Designing a nanobody against a cystatin-B-like protein

The surface this nanobody covers is mostly β-sheet, with a helix and loops at its margins, and it mixes aromatic rings with acidic side chains. The target is the cystatin-B-like protein of Boleophthalmus pectinirostris. All structures and binding outcomes here are computed, not measured.

Target sequence: MGASVTTPHEITPLQFADEEVKTMCYSVKGQVEQKTGQKYDTFEAKSFKTQDLDHGTSYFITVQVGANEHVDMYVIKELSGQLIVQGVQEFKEPQS

Starting nanobody: QVQLVESGGGLVQAGDSLRLSCAASGRTSSFYNYGWFRQALGKEREFVAVITGFLDRTYYTDSVKGRFTISRDNAKNTVYLQMNSLKPEDTAVYYCARGNFKPYVKPGRASSYDYWGQGTQVTVSS

Predicted starting complex, target first:
Amino acid sequence: MGASVTTPHEITPLQFADEEVKTMCYSVKGQVEQKTGQKYDTFEAKSFKTQDLDHGTSYFITVQVGANEHVDMYVIKELSGQLIVQGVQEFKEPQS
Amino acid sequence: QVQLVESGGGLVQAGDSLRLSCAASGRTSSFYNYGWFRQALGKEREFVAVITGFLDRTYYTDSVKGRFTISRDNAKNTVYLQMNSLKPEDTAVYYCARGNFKPYVKPGRASSYDYWGQGTQVTVSS
């Protein structure tokens, strides 16, 4: 057996999305659209938290999908680099 | 088995503050959404506030923004609603609700919640 798998770490503080997270976010847009049944013209990561896992990394990402509309998504990045959207929570701020 | 028990309601005067508590029994997780809803006599139950299970995002109905704050203490398995600057229109039965993890959720809707408390009465006199 090679190097040991690290135990899960604490969830990081909230961070502003950098270019890597923005690219990751856009690459899973289709998975999110499949879960919500909607097509998004805007899909931009704003902020995120991560948690290292034994077998990958969890990403908790806030995505702007409209002027007053966000989705929060939970994405697992497997050791292979494959990205899998596990859940989506949709929020629409009141217009007033 | 999951039970939610609200407490902290009462009769207060306009301008006063109250803090509601929602003690959850059973399994806990940072992934659960917790919401507060309220129902005034003769009216439909309405959304008040939510704290989400992923990012601890909070959302509020417009009439309570700036006055109410939802928070969570995972160690005590308890959710709070701090209600400041209370108005007579805040008079209602307040319900705590919990939503299990789901692949797609709209946390401001009552249908997104699987467990509900019995409610606690808040009455605000002028």

Numbering is sequential along each chain, not by an antibody scheme. Initially, the binder's CDR2 lies over target Phe60 and Asp72, while CDR3 makes backbone hydrogen bonds with target Val88 and Glu90.

The first trial combines Tyr59→Ser and Tyr104→Met. Tyr59 rests against target Phe91 and Glu93; Tyr104 touches target Thr36 and Val88 and hydrogen-bonds to Glu90. Adding these mutations is predicted to weaken binding. No reliable pose emerges, perhaps because two aromatic contacts disappear together.

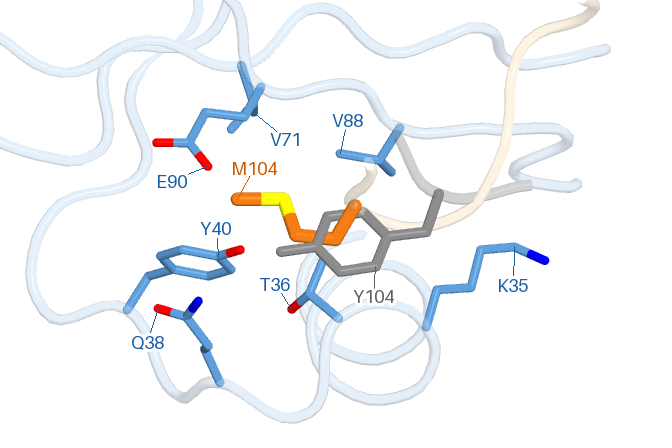
Tyr104→Met near target Thr36, Val88 and Glu90, with the old side chain gray, the new orange and target residues blue. Only one of the repeated predictions is pictured each time, with dashes for its possible hydrogen bonds; the text counts only contacts that most of the models share.

Next come Arg57→Asn and Lys106→Arg. Arg57 touches target Thr62 and forms a salt bridge with Asp72, while Lys106 grazes target Glu90. The pair seems to help predicted binding and is kept. Asn57 hydrogen-bonds to both of the arginine's partners, Arg106 forms a salt bridge with Glu90, and binder Thr52 gains a hydrogen bond to Asp72. Either mutation could be responsible.

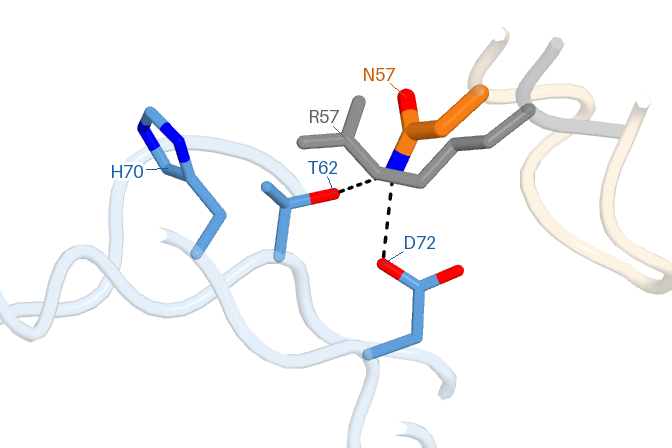
Arg57→Asn beside target Thr62, His70 and Asp72.

Tyr104→Thr alone removes the CDR3 ring lying against target Thr36 and Val88. Computed binding is greatly reduced, and the binder finds no dependable pose. Threonine is probably too short to span the gap from the helix to target Glu90.

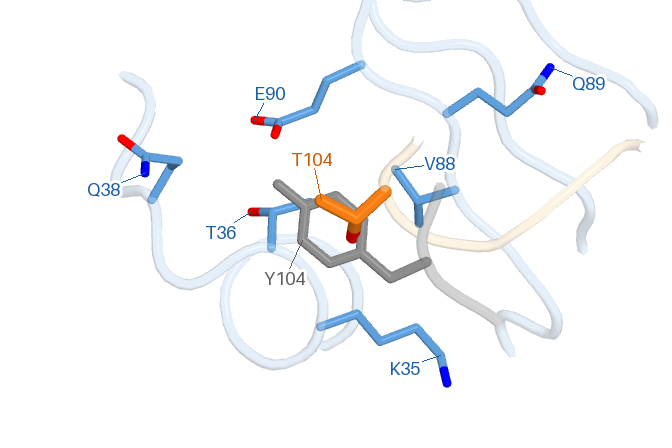
Tyr104→Thr near target Thr36, Val88 and Glu90.

Leu55→Thr and Arg106→Leu replace a leucine touching target Lys49, Phe60, Ile61 and Asp72, and the arginine paired with target Glu90. Introduced together, they are a large predicted setback. The pose is uncertain; lost hydrophobic packing, lost charge or both may explain it.

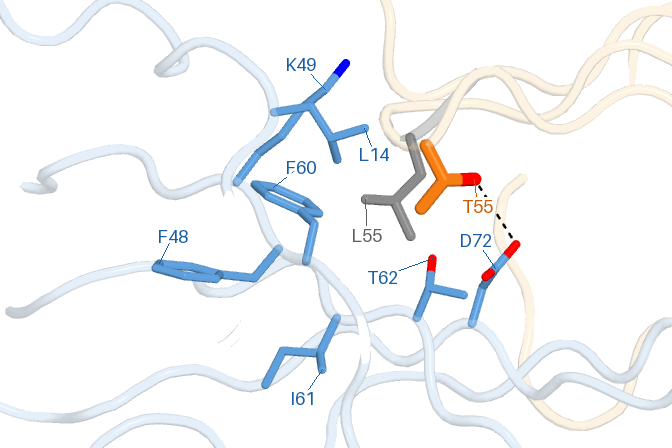
Leu55→Thr among target Lys49, Phe60, Ile61 and Asp72.

Asn33→His and Phe101→Glu alter CDR1's hydrogen bond to target Gln89 and CDR3's packing against target Tyr74 and Gly87. With both installed, the binder is expected to be inferior. His33 meets target Phe91, Glu101 only brushes Gln89, and the pose shifts. Binder Pro103 loses its backbone bond to target Val88, a plausible part of the cost.

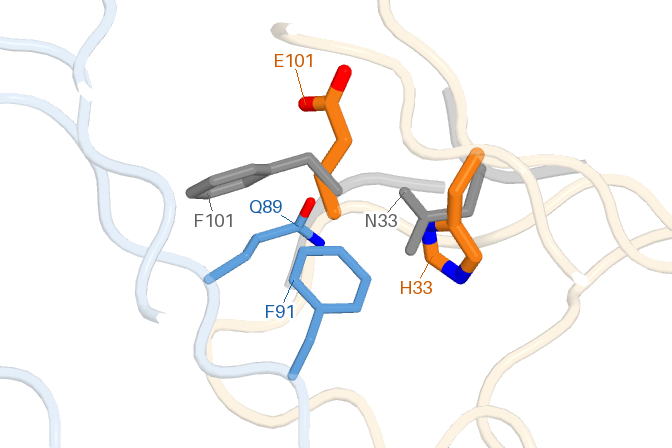
Phe101→Glu and Asn33→His near target Gln89 and Phe91, with the old binder laid onto the new pose.

Val50→Tyr enlarges a CDR2 residue that scarcely reaches target Phe91. Incorporating it sharply reduces predicted affinity. No convincing pose remains, possibly because the ring has no room.

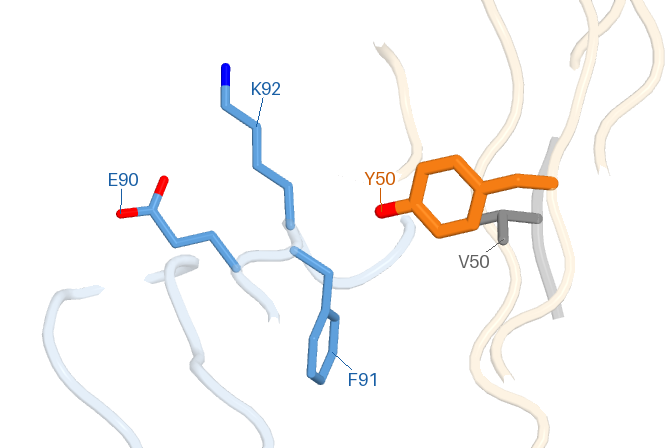
Val50→Tyr near target Glu90, Phe91 and Lys92.

Pro107→Asp changes a CDR3 residue resting on target Gln89. Adding it should make binding much weaker, by the prediction. There is no trustworthy pose to inspect, but a carboxylate probably suits this aromatic, acidic neighbourhood poorly.

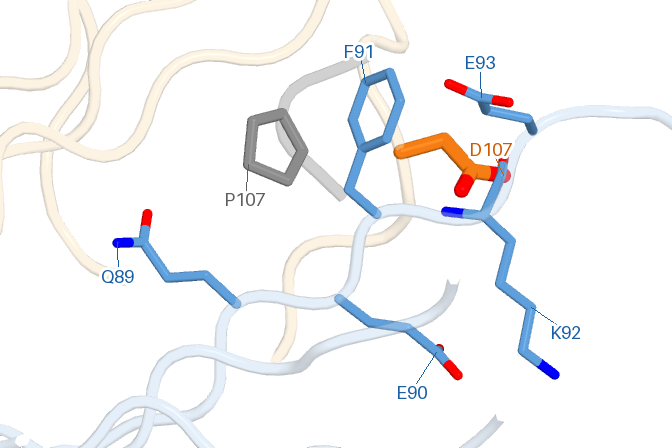
Pro107→Asp near target Gln89, Glu90 and Phe91, with the variant laid onto the earlier pose.

Phe54→Ile comes with Ser111→Asp. Phe54 touches target Phe60 and makes a backbone hydrogen bond to Lys49; Ser111 has no lasting contact. The pair seems to help modelled binding greatly and is carried forward. Ile54 keeps both contacts and adds target Ile11, while binder Phe31 regains its starting contact with Phe60. Asp111 still has no steady partner, so better packing around isoleucine is the likelier explanation, though it is not isolated.

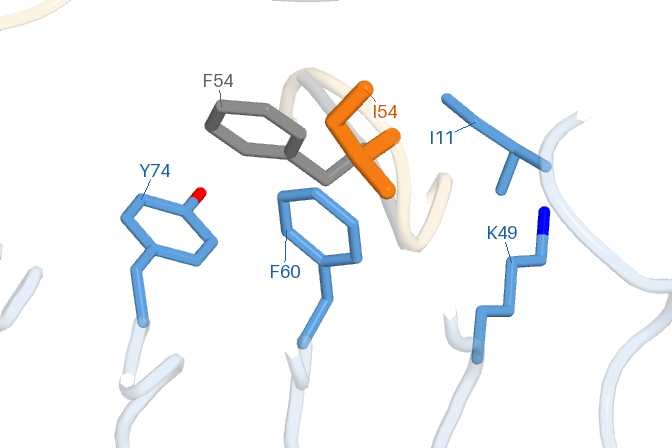
Phe54→Ile among target Ile11, Lys49, Phe60 and Tyr74.

Asn57→Arg and Arg106→Lys restore two starting residues, where Asn57 bonds to target Thr62 and Asp72 and Arg106 pairs with target Glu90. Predicted binding afterwards is reduced. Arg57 recovers its salt bridge, but Lys106 makes none, and binder Thr52 and Leu55 lose their links to target Asp72 and Ile61, respectively. The smaller asparagine may let CDR2 sit more snugly.

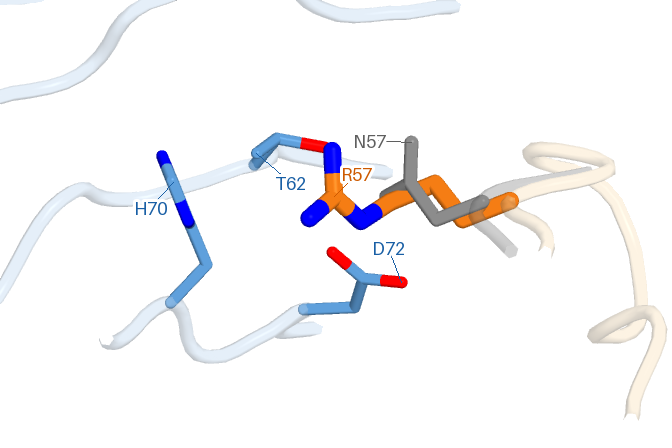
Asn57→Arg beside target Thr62, His70 and Asp72.

Tyr59→Phe removes the hydroxyl from a CDR2 ring lying on target Phe91. In this binder it is predicted to be roughly neutral, and it is not kept. The ring contact persists, suggesting that the hydroxyl matters little, though binder Arg106 loses its salt bridge.

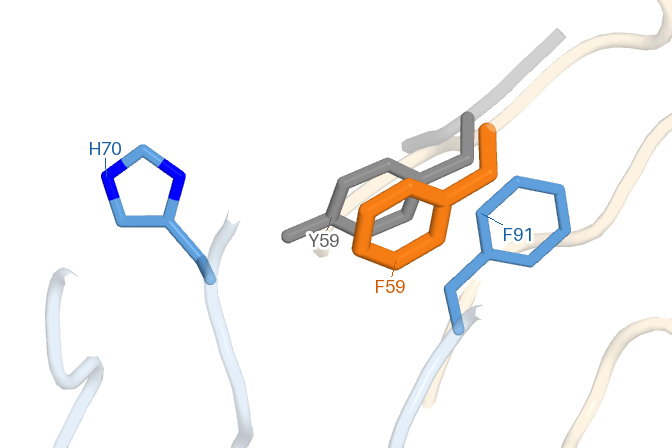
Tyr59→Phe near target His70 and Phe91.

Pro107→Leu replaces a proline now touching target Gln89 and Phe91. With leucine installed, the binder is predicted to be superior and becomes the best design so far. Leu107 packs along target Gln89, Glu90 and Phe91 and adds a backbone hydrogen bond with Glu90, probably using the amide hydrogen that proline lacks. The gain comes despite the loss of binder Arg106's salt bridge.

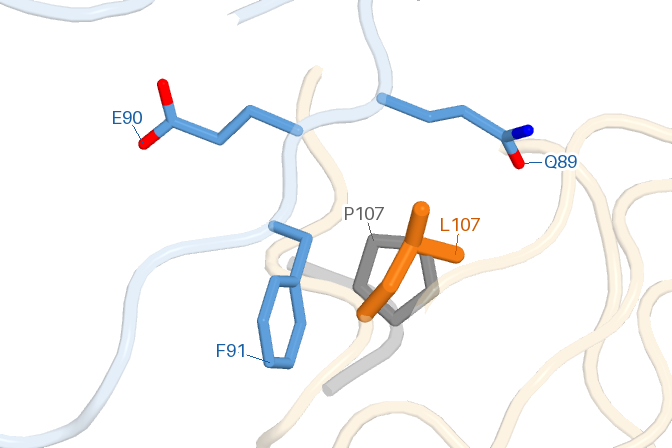
Pro107→Leu against target Gln89, Glu90 and Phe91.

Leu107→Lys puts a charge against those same three target residues. Incorporating it is expected to reduce affinity severely. The backbone bond survives and the salt bridge returns, but packing against Glu90 goes, and binder Phe47 leaves target Phe91. The backbone bond alone seems insufficient without a nonpolar side chain.

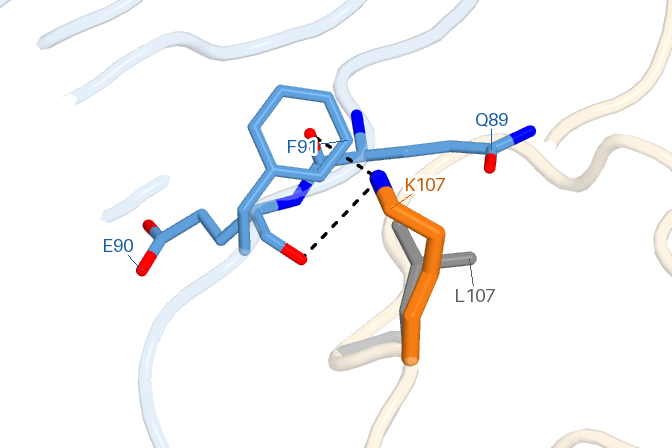
Leu107→Lys against target Gln89, Glu90 and Phe91.

Thr52→Asn changes a CDR2 residue that both touches and hydrogen-bonds to target Asp72. Binding after this mutation is computed to fall. Asn52 bonds to target Asp72 and Tyr74, but binder Leu55 loses target Ile61. The extra hydrogen bond may not repay the disturbed packing.

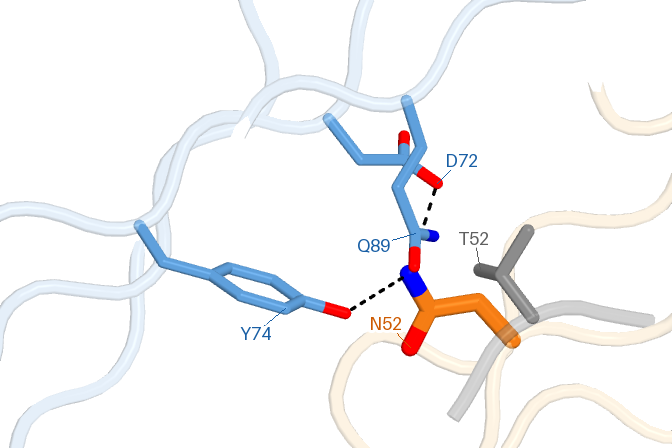
Thr52→Asn near target Asp72, Tyr74 and Gln89.

Ile54→Leu and Phe101→Ser alter contacts with target Ile11 and Phe60, and with target Tyr74, Gly87 and Gln89, respectively. Together they are a predicted setback. Leu54 misses Ile11, Ser101 makes no stable contact, and binder Phe31 leaves Phe60, so thinner packing at either site could be the cause.

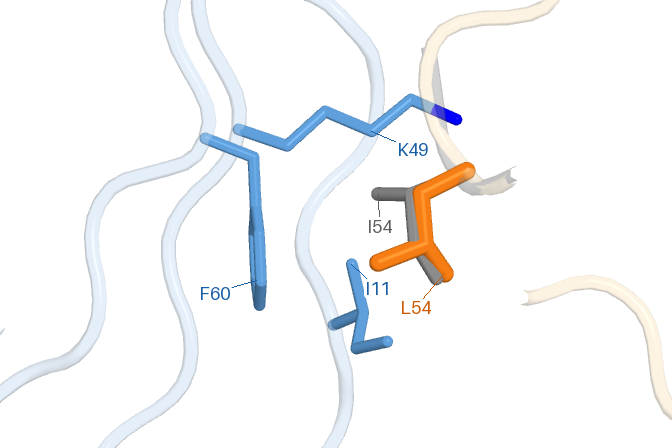
Ile54→Leu near target Ile11, Lys49 and Phe60.

Ile54→Phe and Asn57→Arg revisit the residues against target Ile11 and Phe60, and target Thr62 and Asp72. With both installed, the modelled binder is inferior. Arg57 pairs with Asp72, and Phe54 reaches Ile11 this time, so that contact is not unique to isoleucine. Binder Phe31 and Thr52 lose some packing, perhaps displaced by the bulkier side chains.

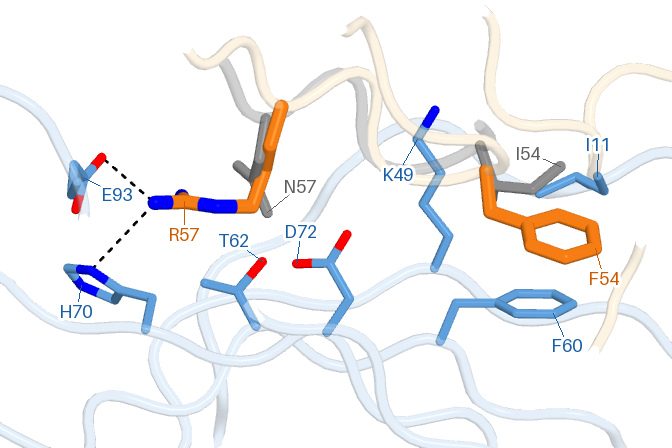
Ile54→Phe and Asn57→Arg near target Ile11, Phe60, Thr62 and Asp72.

Phe31→Ser and Tyr104→Thr remove one ring from target Phe60 and Tyr74 and another from target Lys35, Thr36 and Glu90. Incorporating them lowers predicted affinity. Ser31 has no steady partner, and Thr104 only hydrogen-bonds to the backbone of Lys35, apparently a poor exchange for aromatic packing.

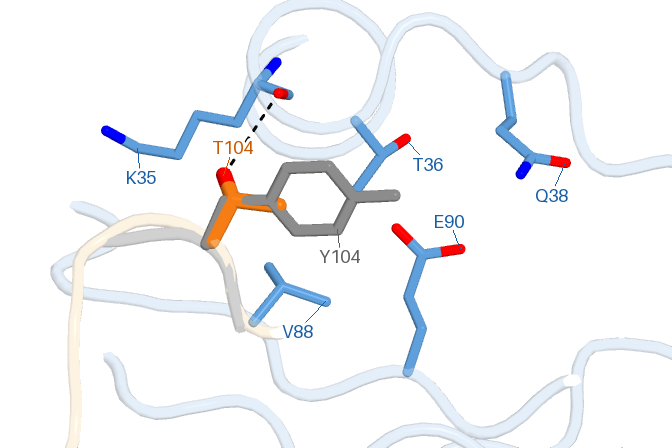
Tyr104→Thr near target Lys35, Thr36 and Glu90.

Asn33→Thr and Phe101→Arg change the hydrogen-bond partner of target Gln89 and the ring over target Tyr74, Gly87 and Gln89. Adding them is expected to make little difference, and neither is kept. Thr33 preserves the bond, while Arg101 finds no lasting contact. New contacts from binder Tyr104 to target Gln38 and Val88 may compensate.

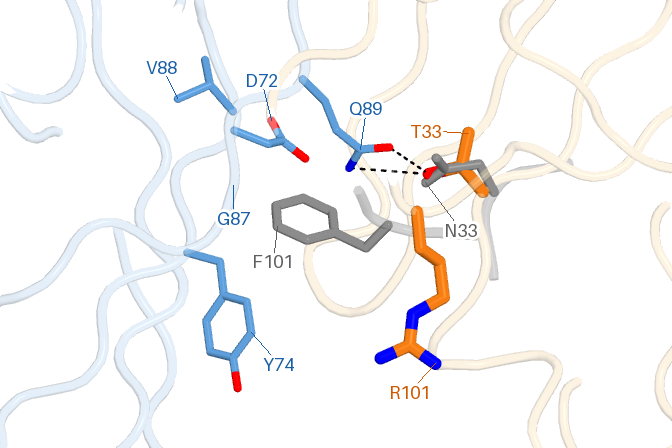
Phe101→Arg and Asn33→Thr near target Tyr74, Gly87 and Gln89.

Asn100→Lys and Phe101→Pro replace a residue skimming target Gln89 and that same ring. They seem not to matter for predicted binding and are left out. Lys100 makes no steady contact and Pro101 hardly reaches Gln89. The contacts do not explain why this costs so little.

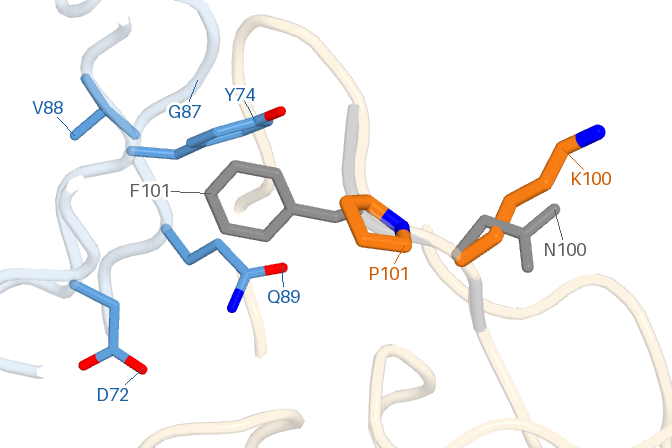
Phe101→Pro and Asn100→Lys near target Tyr74, Gly87 and Gln89.

Phe101→Tyr and Leu107→Glu change the ring over target Tyr74 and the leucine along target Gln89 to Phe91. Computed binding is greatly reduced. Tyr101 retains most of the ring's contacts, and Glu107 keeps the backbone bond but lies close to target Asp72. Charge repulsion is a likely cause, though the mutations are not separated.

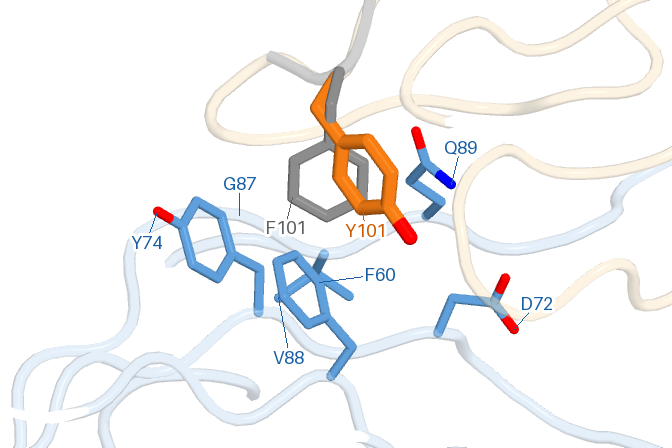
Phe101→Tyr near target Tyr74, Gly87 and Gln89.

The best design overall carries Phe54→Ile, Arg57→Asn, Lys106→Arg, Pro107→Leu and Ser111→Asp. Its interface is modelled with confidence, and it is predicted to bind far better than the starting nanobody.

Final sequence: QVQLVESGGGLVQAGDSLRLSCAASGRTSSFYNYGWFRQALGKEREFVAVITGILDNTYYTDSVKGRFTISRDNAKNTVYLQMNSLKPEDTAVYYCARGNFKPYVRLGRADSYDYWGQGTQVTVSS

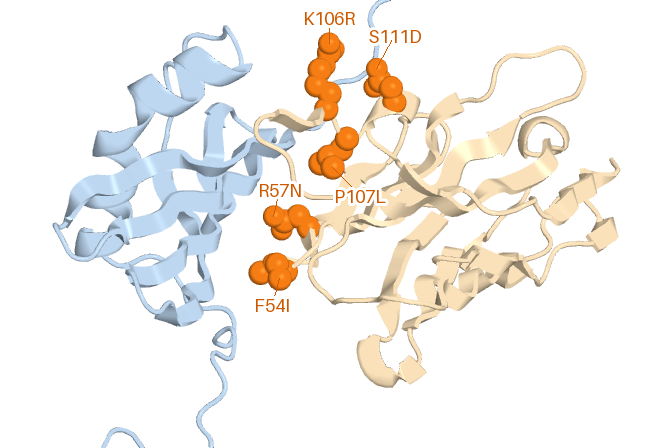
The final complex, with the target pale blue, the binder pale orange and the mutated side chains as orange spheres.

The predictions favor a CDR3 whose backbone pairs with target Val88 and Glu90 through binder positions 103, 105 and 107, with tyrosine at 104 reaching the helix and leucine at 107 covering target Gln89 to Phe91. Around target Phe60 they favor hydrophobic side chains, here binder Phe31, Ile54 and Leu55. At target Asp72 they favor compact hydrogen-bonding residues, binder Thr52 and Asn57. The evidence for positions 31, 54, 55 and 57 comes only from paired mutations.

Binder position 59 accepts either tyrosine or phenylalanine, the ring at 101 is dispensable in some combinations, and the salt bridge from 106 appears optional. What the predictions argue against is bulk at 50, shrinking Tyr104, and a charge of either sign at 107.